# Mutating a minibinder against a DUF3284 protein

The target was the DUF3284 domain-containing protein from Ignavigranum ruoffiae.

Target sequence: MKITKTYSTTAEAYFDSILTSLRADYKRSTGKHLETNQQLTGLKYITSFGNKGTQQAEVEIVELIENQRYRAIISSNRGKQIITYDIDSLSPNQIRVNYEEIVEQTDFFTKWNYKLLSILFRKSLQKKMEAQLDFIFNKI

Starting binder sequence: MSIMELLIAFREAFDNGDVEGAKEAARQISENGTLQQLEQLYFFMDENFPEYTEIVDFLKELVEEKRRRQ

This is the structural model for those sequences.
Amino acid sequence: MKITKTYSTTAEAYFDSILTSLRADYKRSTGKHLETNQQLTGLKYITSFGNKGTQQAEVEIVELIENQRYRAIISSNRGKQIITYDIDSLSPNQIRVNYEEIVEQTDFFTKWNYKLLSILFRKSLQKKMEAQLDFIFNKI
Amino acid sequence: MSIMELLIAFREAFDNGDVEGAKEAARQISENGTLQQLEQLYFFMDENFPEYTEIVDFLKELVEEKRRRQ
Repeated sequence: MKITKTYSTTAEAYFDSILTSLRADYKRSTGKHLETNQQLTGLKYITSFGNKGTQQAEVEIVELIENQRYRAIISSNRGKQIITYDIDSLSPNQIRVNYEEIVEQTDFFTKWNYKLLSILFRKSLQKKMEAQLDFIFNKI
Repeated sequence: MSIMELLIAFREAFDNGDVEGAKEAARQISENGTLQQLEQLYFFMDENFPEYTEIVDFLKELVEEKRRRQ
């Protein structure tokens, strides 16, 4: 599933906000700080999410292109989710953010029903993704 | 109602903020569907919409109850 939104900011500011969210999640999940000069591509850690933090997933940062792309794989016992942020500069203070989620299920029963539920809840999922992109912008 | 019709009713109630309608549809899904179908609805909602705690917690309760009956 893909969404696209435009923001009045720079690619650098938006990308830095994404990394700030990553660093905050890493600290919350592991209790450790990421160093400012640390290579983040290949970083892996366990995060907790879901209602009351009862679900766990492994986050792996698989691609970082400075001010352009952030790609991560989120893996759990139910499957994989590949998330991608692509940032296009339209003008000096206007960007377009392309956000994509690809879901790959490891359980054949979960694969079929997840696709059905994703289609059924498409509008609600899009609203959630838009709110997520807006939150990143609003933190700048 | 078929499971698909019940899932549509659940989604419509959810989208409209009708918590009691969503709970009723979820209860009917539990009664008329498989444990796996109910579990997958719960996992999907807990993963994607965890802030809707009343609905998510109700789905969890339905799952736990249905697991005990299996």

All structures and binding outcomes here were predicted by computation, and none came from an assay.

## Around the target's Arg78

The template, meaning the best design so far, was the starting binder. Phe43→Arg and Glu47→Ile were made in its third helix, where Phe43 lay against the target's Arg78 and hydrogen-bonded to it through the backbone, while Glu47 only grazed that area. Binding-wise, the variant was predicted to be essentially unchanged. Arg43 moved onto the target's Phe108 and Phe109, and Ile47 met Arg78 and Val103, perhaps offsetting packing lost elsewhere.

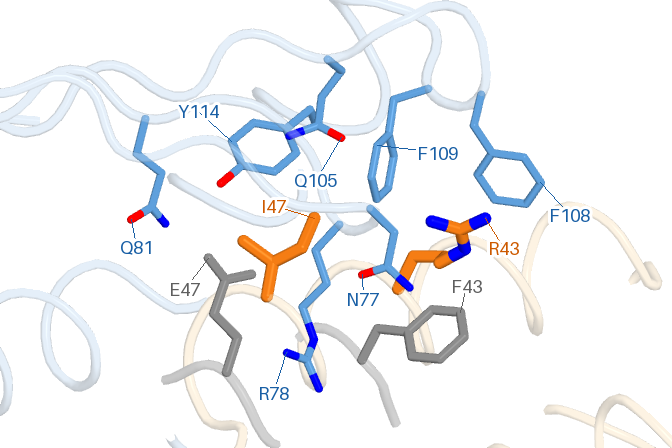
Phe43→Arg and Glu47→Ile near the target's Arg78, Phe108 and Phe109, with old side chains gray, new ones orange and target residues blue. These views use one predicted model apiece and draw its polar contacts as dashes; some don't hold up in repeat predictions, and the text doesn't count them.

Ile3→Glu, at a first-helix position without steady target contact, was paired with Glu47→Met. The computed result was near parity with the template. Glu3 also found no partner, and Met47 reached the target's Gln81, but the binder's Phe43 and Asp46 lost hydrogen bonds.

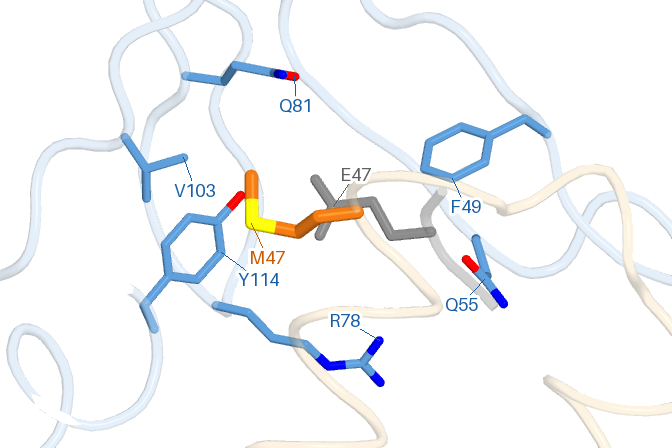
Glu47→Met with the target's Arg78, Gln81 and Tyr114.

Phe10→Leu replaced a first-helix ring resting on the target's Phe121, and Glu47→Asn shortened the loosely engaged glutamate. Once both were made, the modelled interaction was preserved. Leu10 still covered Phe121, suggesting that an aliphatic side chain could serve there, and Asn47 hydrogen-bonded to the target's Tyr114.

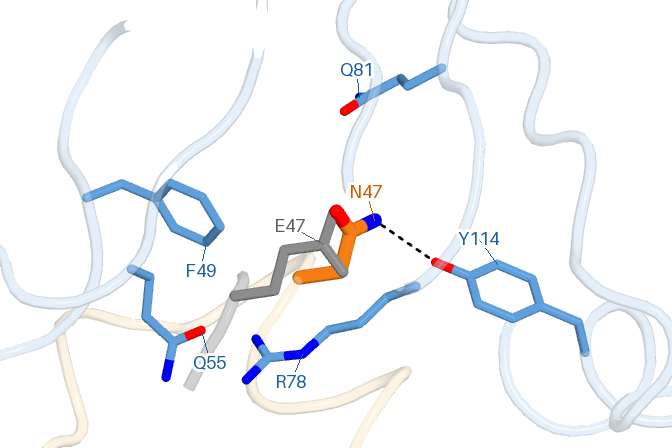
Glu47→Asn with the target's Arg78, Gln81 and Tyr114.

## The target's helix from Leu120 to Lys128

Phe14→Gln and Asp15→Thr altered first-helix residues that, respectively, packed against the target's Phe121 and hydrogen-bonded to its Ser124. Predicted binding stayed about level. Both replacements made only glancing contact, but the binder's Leu7 gained the target's Leu117 and its Phe49 gained Phe121, which may have compensated.

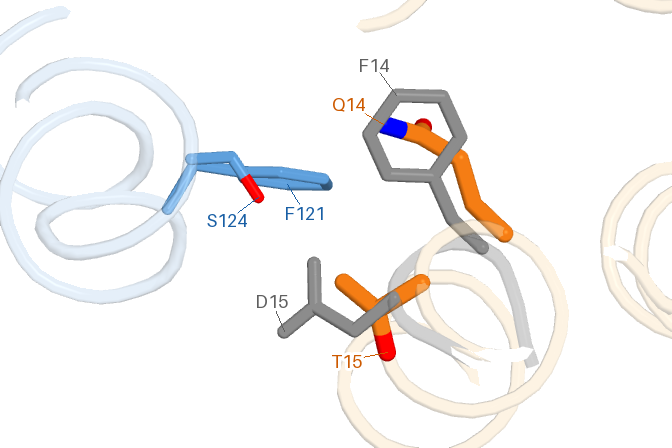
Phe14→Gln and Asp15→Thr with the target's Phe121 and Ser124.

Phe49→Arg was combined with Val56→His. The binder's Phe49, in the loop after helix 3, lay across the target's Ser124, Leu125 and Lys128, and Val56, in helix 4, touched the target's Asn51. The prediction was a large loss relative to the template. Arg49 only hydrogen-bonded to Ser124, His56 had no lasting contact, and the binder's Asp57 lost its bond to Asn51. Replacing a nonpolar cover for Leu125 with a positive charge near Lys128 was plausibly costly.

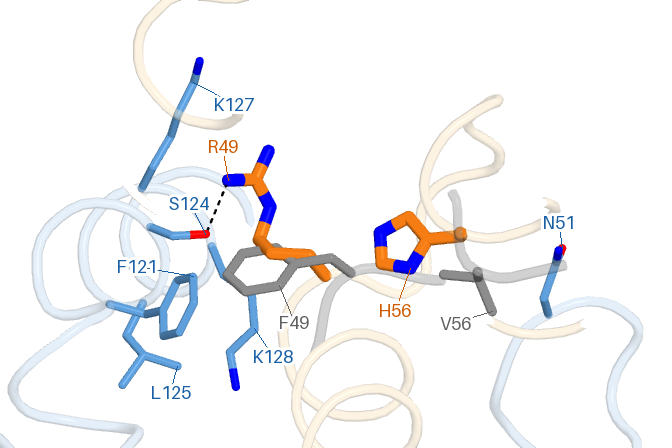
Phe49→Arg and Val56→His with the target's Asn51, Ser124, Leu125 and Lys128.

Asn48→Asp and Phe49→Leu changed the same ring and its neighbor, which touched the target's Leu125 and hydrogen-bonded to Lys128. With these mutations, the computed interaction was undermined. Asp48 kept both partners and added a salt bridge to the target's Arg78, but Leu49 shifted to Phe121 and Ser124. Its retreat from Leu125 and Lys128 may have outweighed the new charge pair.

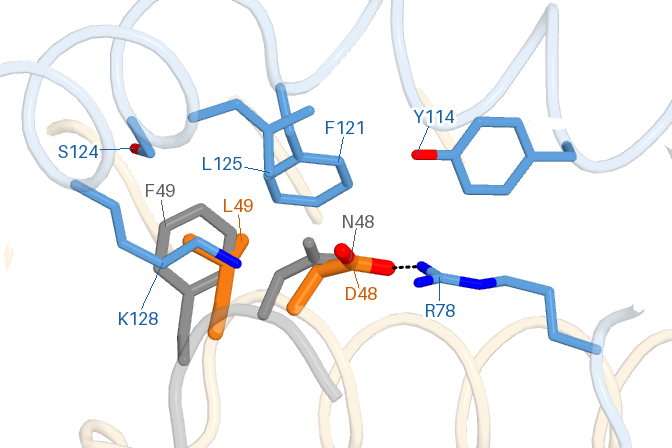
Asn48→Asp and Phe49→Leu with the target's Arg78, Phe121, Ser124, Leu125 and Lys128.

Arg11→Ile changed a first-helix residue lying on the target's Leu120 and Phe121, while Val56→Lys changed the valine beside the target's Asn51. Binding-wise, this variant was predicted to be impaired. Ile11 retained both contacts, whereas Lys56 had no steady partner, and the binder's Asp46 and Pro50 let go of the target's Gly50–Asn51 loop. Similar losses had been tolerated earlier, so the contacts did not fully explain the drop.

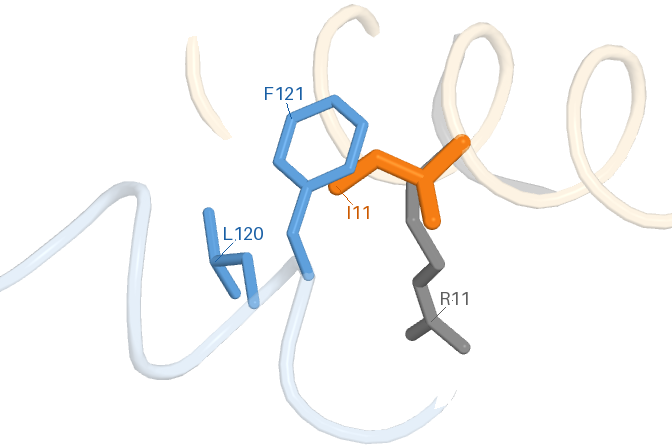
Arg11→Ile with the target's Leu120 and Phe121.

## Along the binder's third helix

Gln36→Val, at a contact with the target's Phe109, accompanied Phe43→Glu, at the contact with its Arg78. In the model, binding remained on a par with the template. Val36 still touched Phe109, while Glu43 scarcely reached Arg78 despite their opposite charges. The ring at position 43 appeared dispensable.

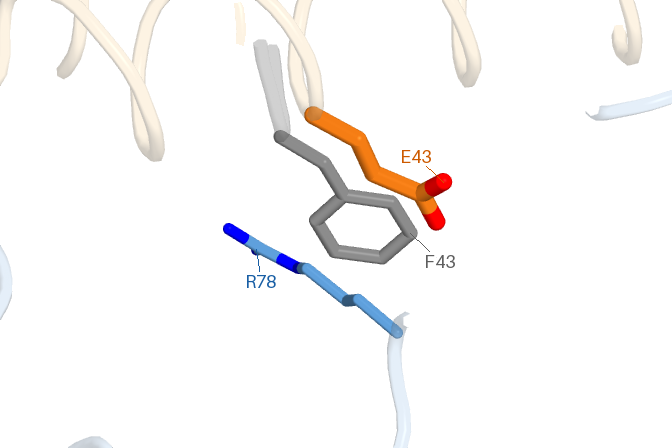
Phe43→Glu with the target's Arg78.

Gln37→His and Gln40→Leu replaced one glutamine with no steady contact and another that packed against and hydrogen-bonded to the target's Asn113. The predicted interaction held at about the template's level. His37 remained unengaged, and Leu40 lay against the target's Asn113 and Leu117, apparently an even trade of a hydrogen bond for nonpolar contact.

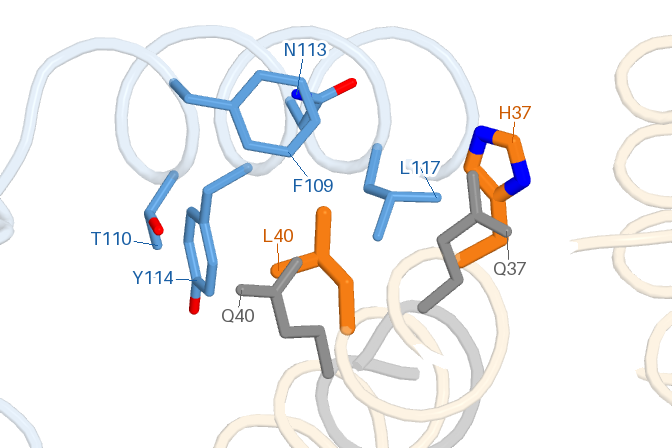
Gln37→His and Gln40→Leu with the target's Asn113 and Leu117.

Phe44→Lys and Phe49→Tyr altered the binder ring nestled among the target's Tyr114, Leu117, Ser118, Phe121 and Leu125, and the one spanning Ser124, Leu125 and Lys128. Predicted binding was severely impaired. The binder could not be placed with confidence, so no new contacts could be read. A charge in the largely hydrophobic site around position 44 was the likely problem.

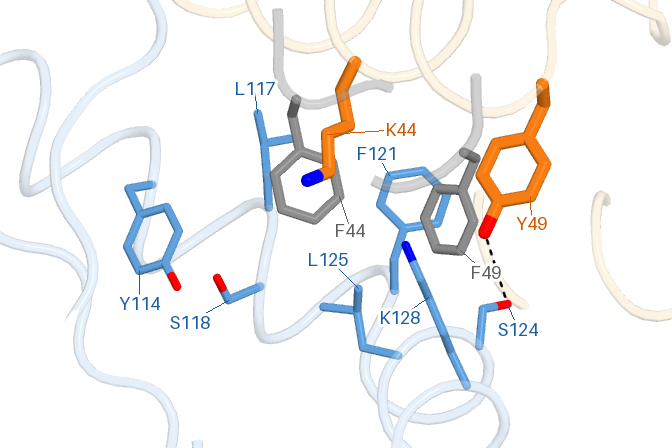
Phe44→Lys and Phe49→Tyr with the target's Tyr114, Leu117, Phe121, Leu125 and Lys128.

Phe49→Tyr was then paired with Asp57→Glu, lengthening a fourth-helix residue hydrogen-bonded to the target's Asn51. The computed result was a loss relative to the template. Tyr49 packed on the target's Phe121 and Leu125 and bonded to Ser124, which lost its bond to the binder's Asp15. Glu57 only brushed Asn51. Either mutation could have been responsible, but tyrosine evidently allowed a defined pose, pointing to Lys44 in the preceding variant.

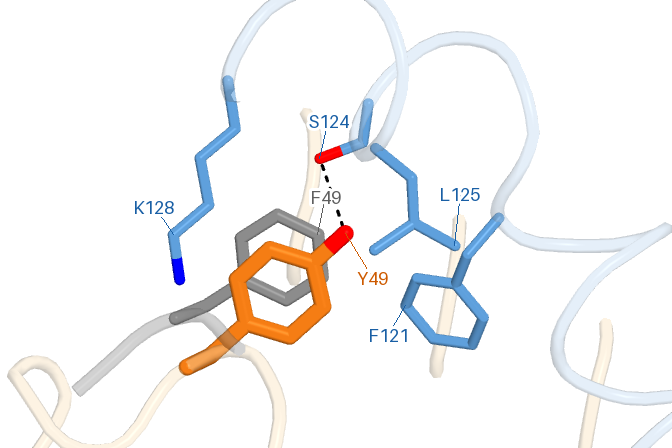
Phe49→Tyr with the target's Phe121, Ser124, Leu125 and Lys128.

## The target's Arg78 and Gly50–Asn51 loop

Phe43→Ile and Glu47→Ser revisited the ring on the target's Arg78 and the glutamate that grazed it. Once they were made, the predicted interaction was greatly strengthened, and this variant became the template. Ile43 kept the packing, Ser47 hydrogen-bonded to Arg78, and the binder's Asp46 now lay against it too. The smaller side chains may together have let the arginine settle among polar partners, though neither mutation was tried alone.

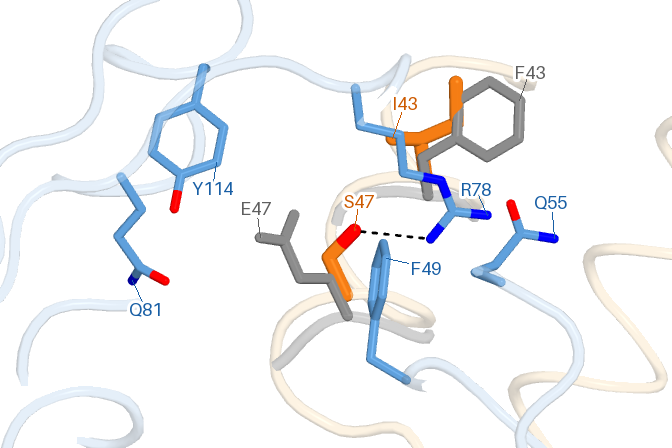
Phe43→Ile and Glu47→Ser with the target's Arg78, Gln81 and Tyr114.

Tyr42→His and Asp46→Ser were made in helix 3 of this template. Tyr42 hardly reached the target's Arg78, whereas Asp46 formed a salt bridge with it, packed on it and Gly50, and bonded to the backbone of Asn51. Binding-wise, the variant was computed to be heavily impaired. His42 had no steady contact, and Ser46 made only a hydrogen bond to Arg78. A neutral serine probably could not tie the arginine and the loop together.

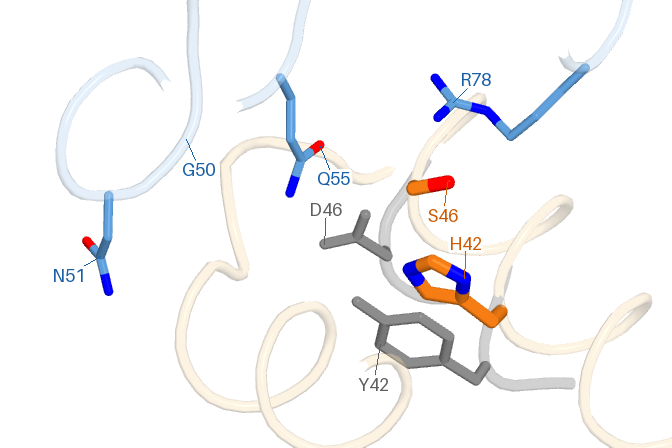
Tyr42→His and Asp46→Ser with the target's Gly50, Asn51 and Arg78.

Tyr42→Asp and Asp46→Glu changed the same marginal tyrosine and bridging aspartate. The prediction was a large loss against the template. Asp42 was unengaged. Glu46 kept the salt bridge but bonded to the target's Gln55 instead of Asn51, and the binder's Ser47 lost its bond to Arg78. Length thus seemed to matter alongside charge, although both variants also removed Tyr42, which might support the binder's fold.

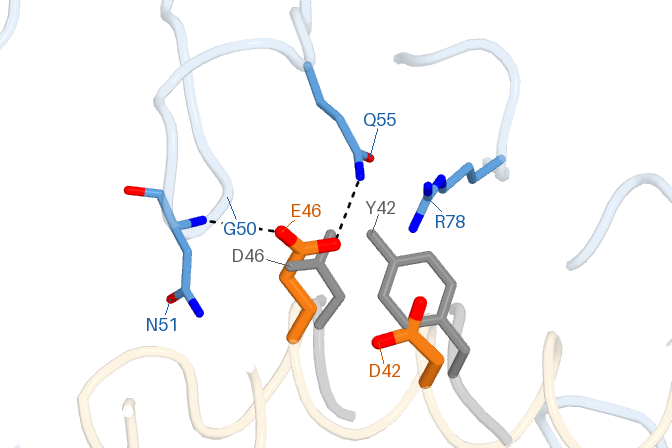
Tyr42→Asp and Asp46→Glu with the target's Asn51, Gln55 and Arg78.

Asn48→Asp and Phe49→Arg replaced the binder pair that covered the target's Leu125 and Lys128. With both in place, the modelled interaction was badly undermined. Asp48 merely skimmed the target's Gly50 and Asn51, Arg49 touched only Lys128, and the binder's Asp46 lost its salt bridge. Two charged residues apparently made a poor cover for Leu125, and the binder shifted.

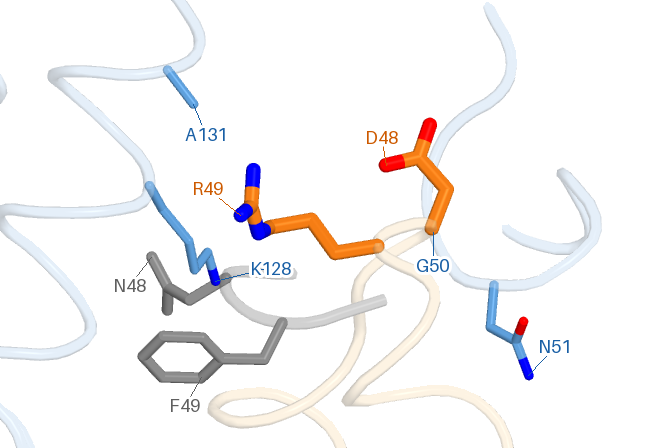
Asn48→Asp and Phe49→Arg, with the old binder laid onto the new pose, near the target's Gly50, Asn51 and Lys128.

## The binder's outer helices

Arg11→Gln changed a residue that packed on the target's Leu120 and Phe121 and bonded to the Leu120 backbone. Lys60→Glu reversed a charge in helix 4 that had no steady partner. Predicted binding was improved, and the variant became the template. Gln11 kept the packing, Glu60 took over a salt bridge to the target's Lys52 from the binder's Asp57, and Asp15 gained one to the target's Lys127. Removing positive charges probably suited this lysine-rich surface.

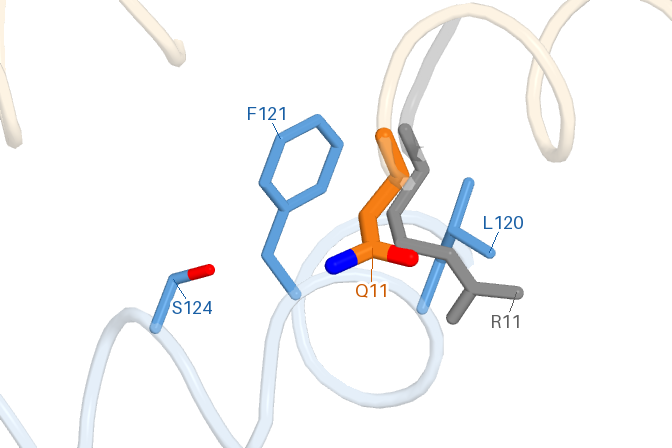
Arg11→Gln with the target's Leu120, Phe121 and Ser124.

Ser2→Thr and Ile3→Pro altered the start of helix 1, where neither residue steadily touched the target. The computed result was a gain, and both were carried into the template. Thr2 stayed clear, but Pro3 packed on the target's Trp112, and the binder's Leu7 gained Trp112 and Leu120. Proline fits well at the beginning of a helix, and its ring may have offered the tryptophan a compact nonpolar surface.

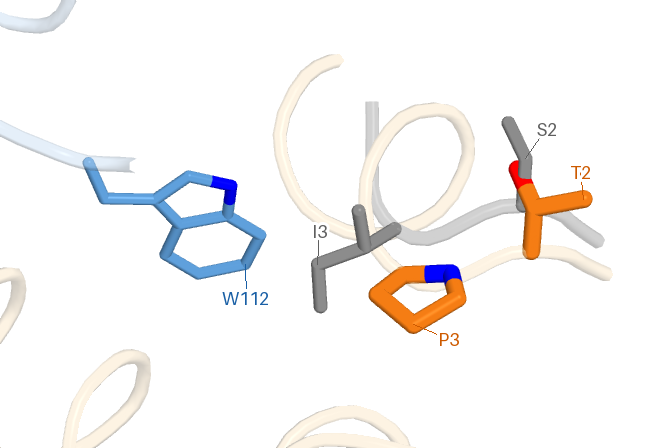
Ser2→Thr and Ile3→Pro with the target's Trp112.

## The hydrophobic center

Phe44→Glu and Phe49→Tyr changed the binder rings that lay on the target's Tyr114–Leu125 patch and beside its Lys128. Once they were made, the predicted interaction was severely undermined, and the template was kept. No reliable binding pose emerged. As with lysine, the cost of burying a charge at position 44 was the likeliest explanation.

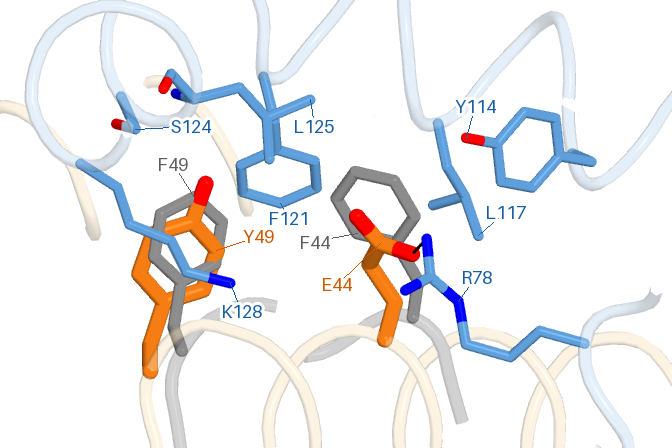
Phe44→Glu and Phe49→Tyr with the target's Tyr114, Leu117, Phe121, Leu125 and Lys128.

## What the predictions favored

The best design carried Ser2→Thr, Ile3→Pro, Arg11→Gln, Phe43→Ile, Glu47→Ser and Lys60→Glu. It was predicted to bind far better than the starting binder, with a confidently modelled interface.

Final binder sequence: MTPMELLIAFQEAFDNGDVEGAKEAARQISENGTLQQLEQLYIFMDSNFPEYTEIVDFLEELVEEKRRRQ

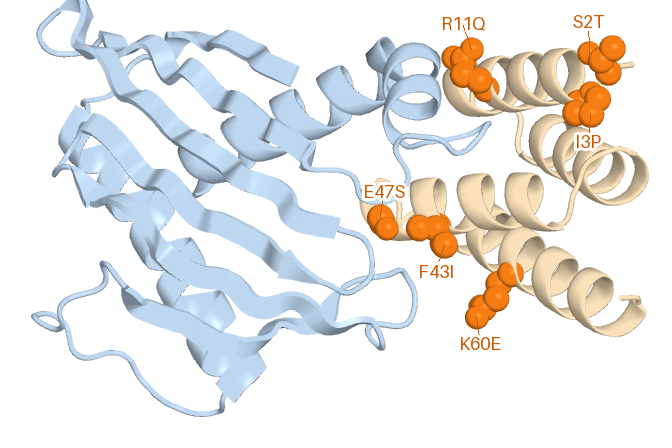
The final complex, with the target pale blue, the binder pale orange and side chains that differ from the start as orange spheres.

The predictions favored a hydrophobic center, with the binder's Phe44 among the target's Tyr114, Leu117, Phe121 and Leu125, and its Asn48 and Phe49 over Leu125 and Lys128. Nonpolar Pro3 and Leu7 extended this surface to the target's Trp112. Binder positions 10, 14, 15, 36, 37 and 40 tolerated the substitutions tried.

Around the target's Arg78, the preferred binder residues were a compact nonpolar Ile43, a short acidic Asp46 and a small hydrogen-bonding Ser47. The target's Asn51 was met by Asp46, Val56 and Asp57, and its Lys52 by the acidic Glu60, a mutation that arrived together with a neutral Gln11.

Because all mutations came in pairs, individual effects remained inferences. On that basis, the predictions argued against a charge at position 44, replacing the binder's Phe49, disturbing the Tyr42–Asp46 pair, or putting histidine or lysine in place of Val56.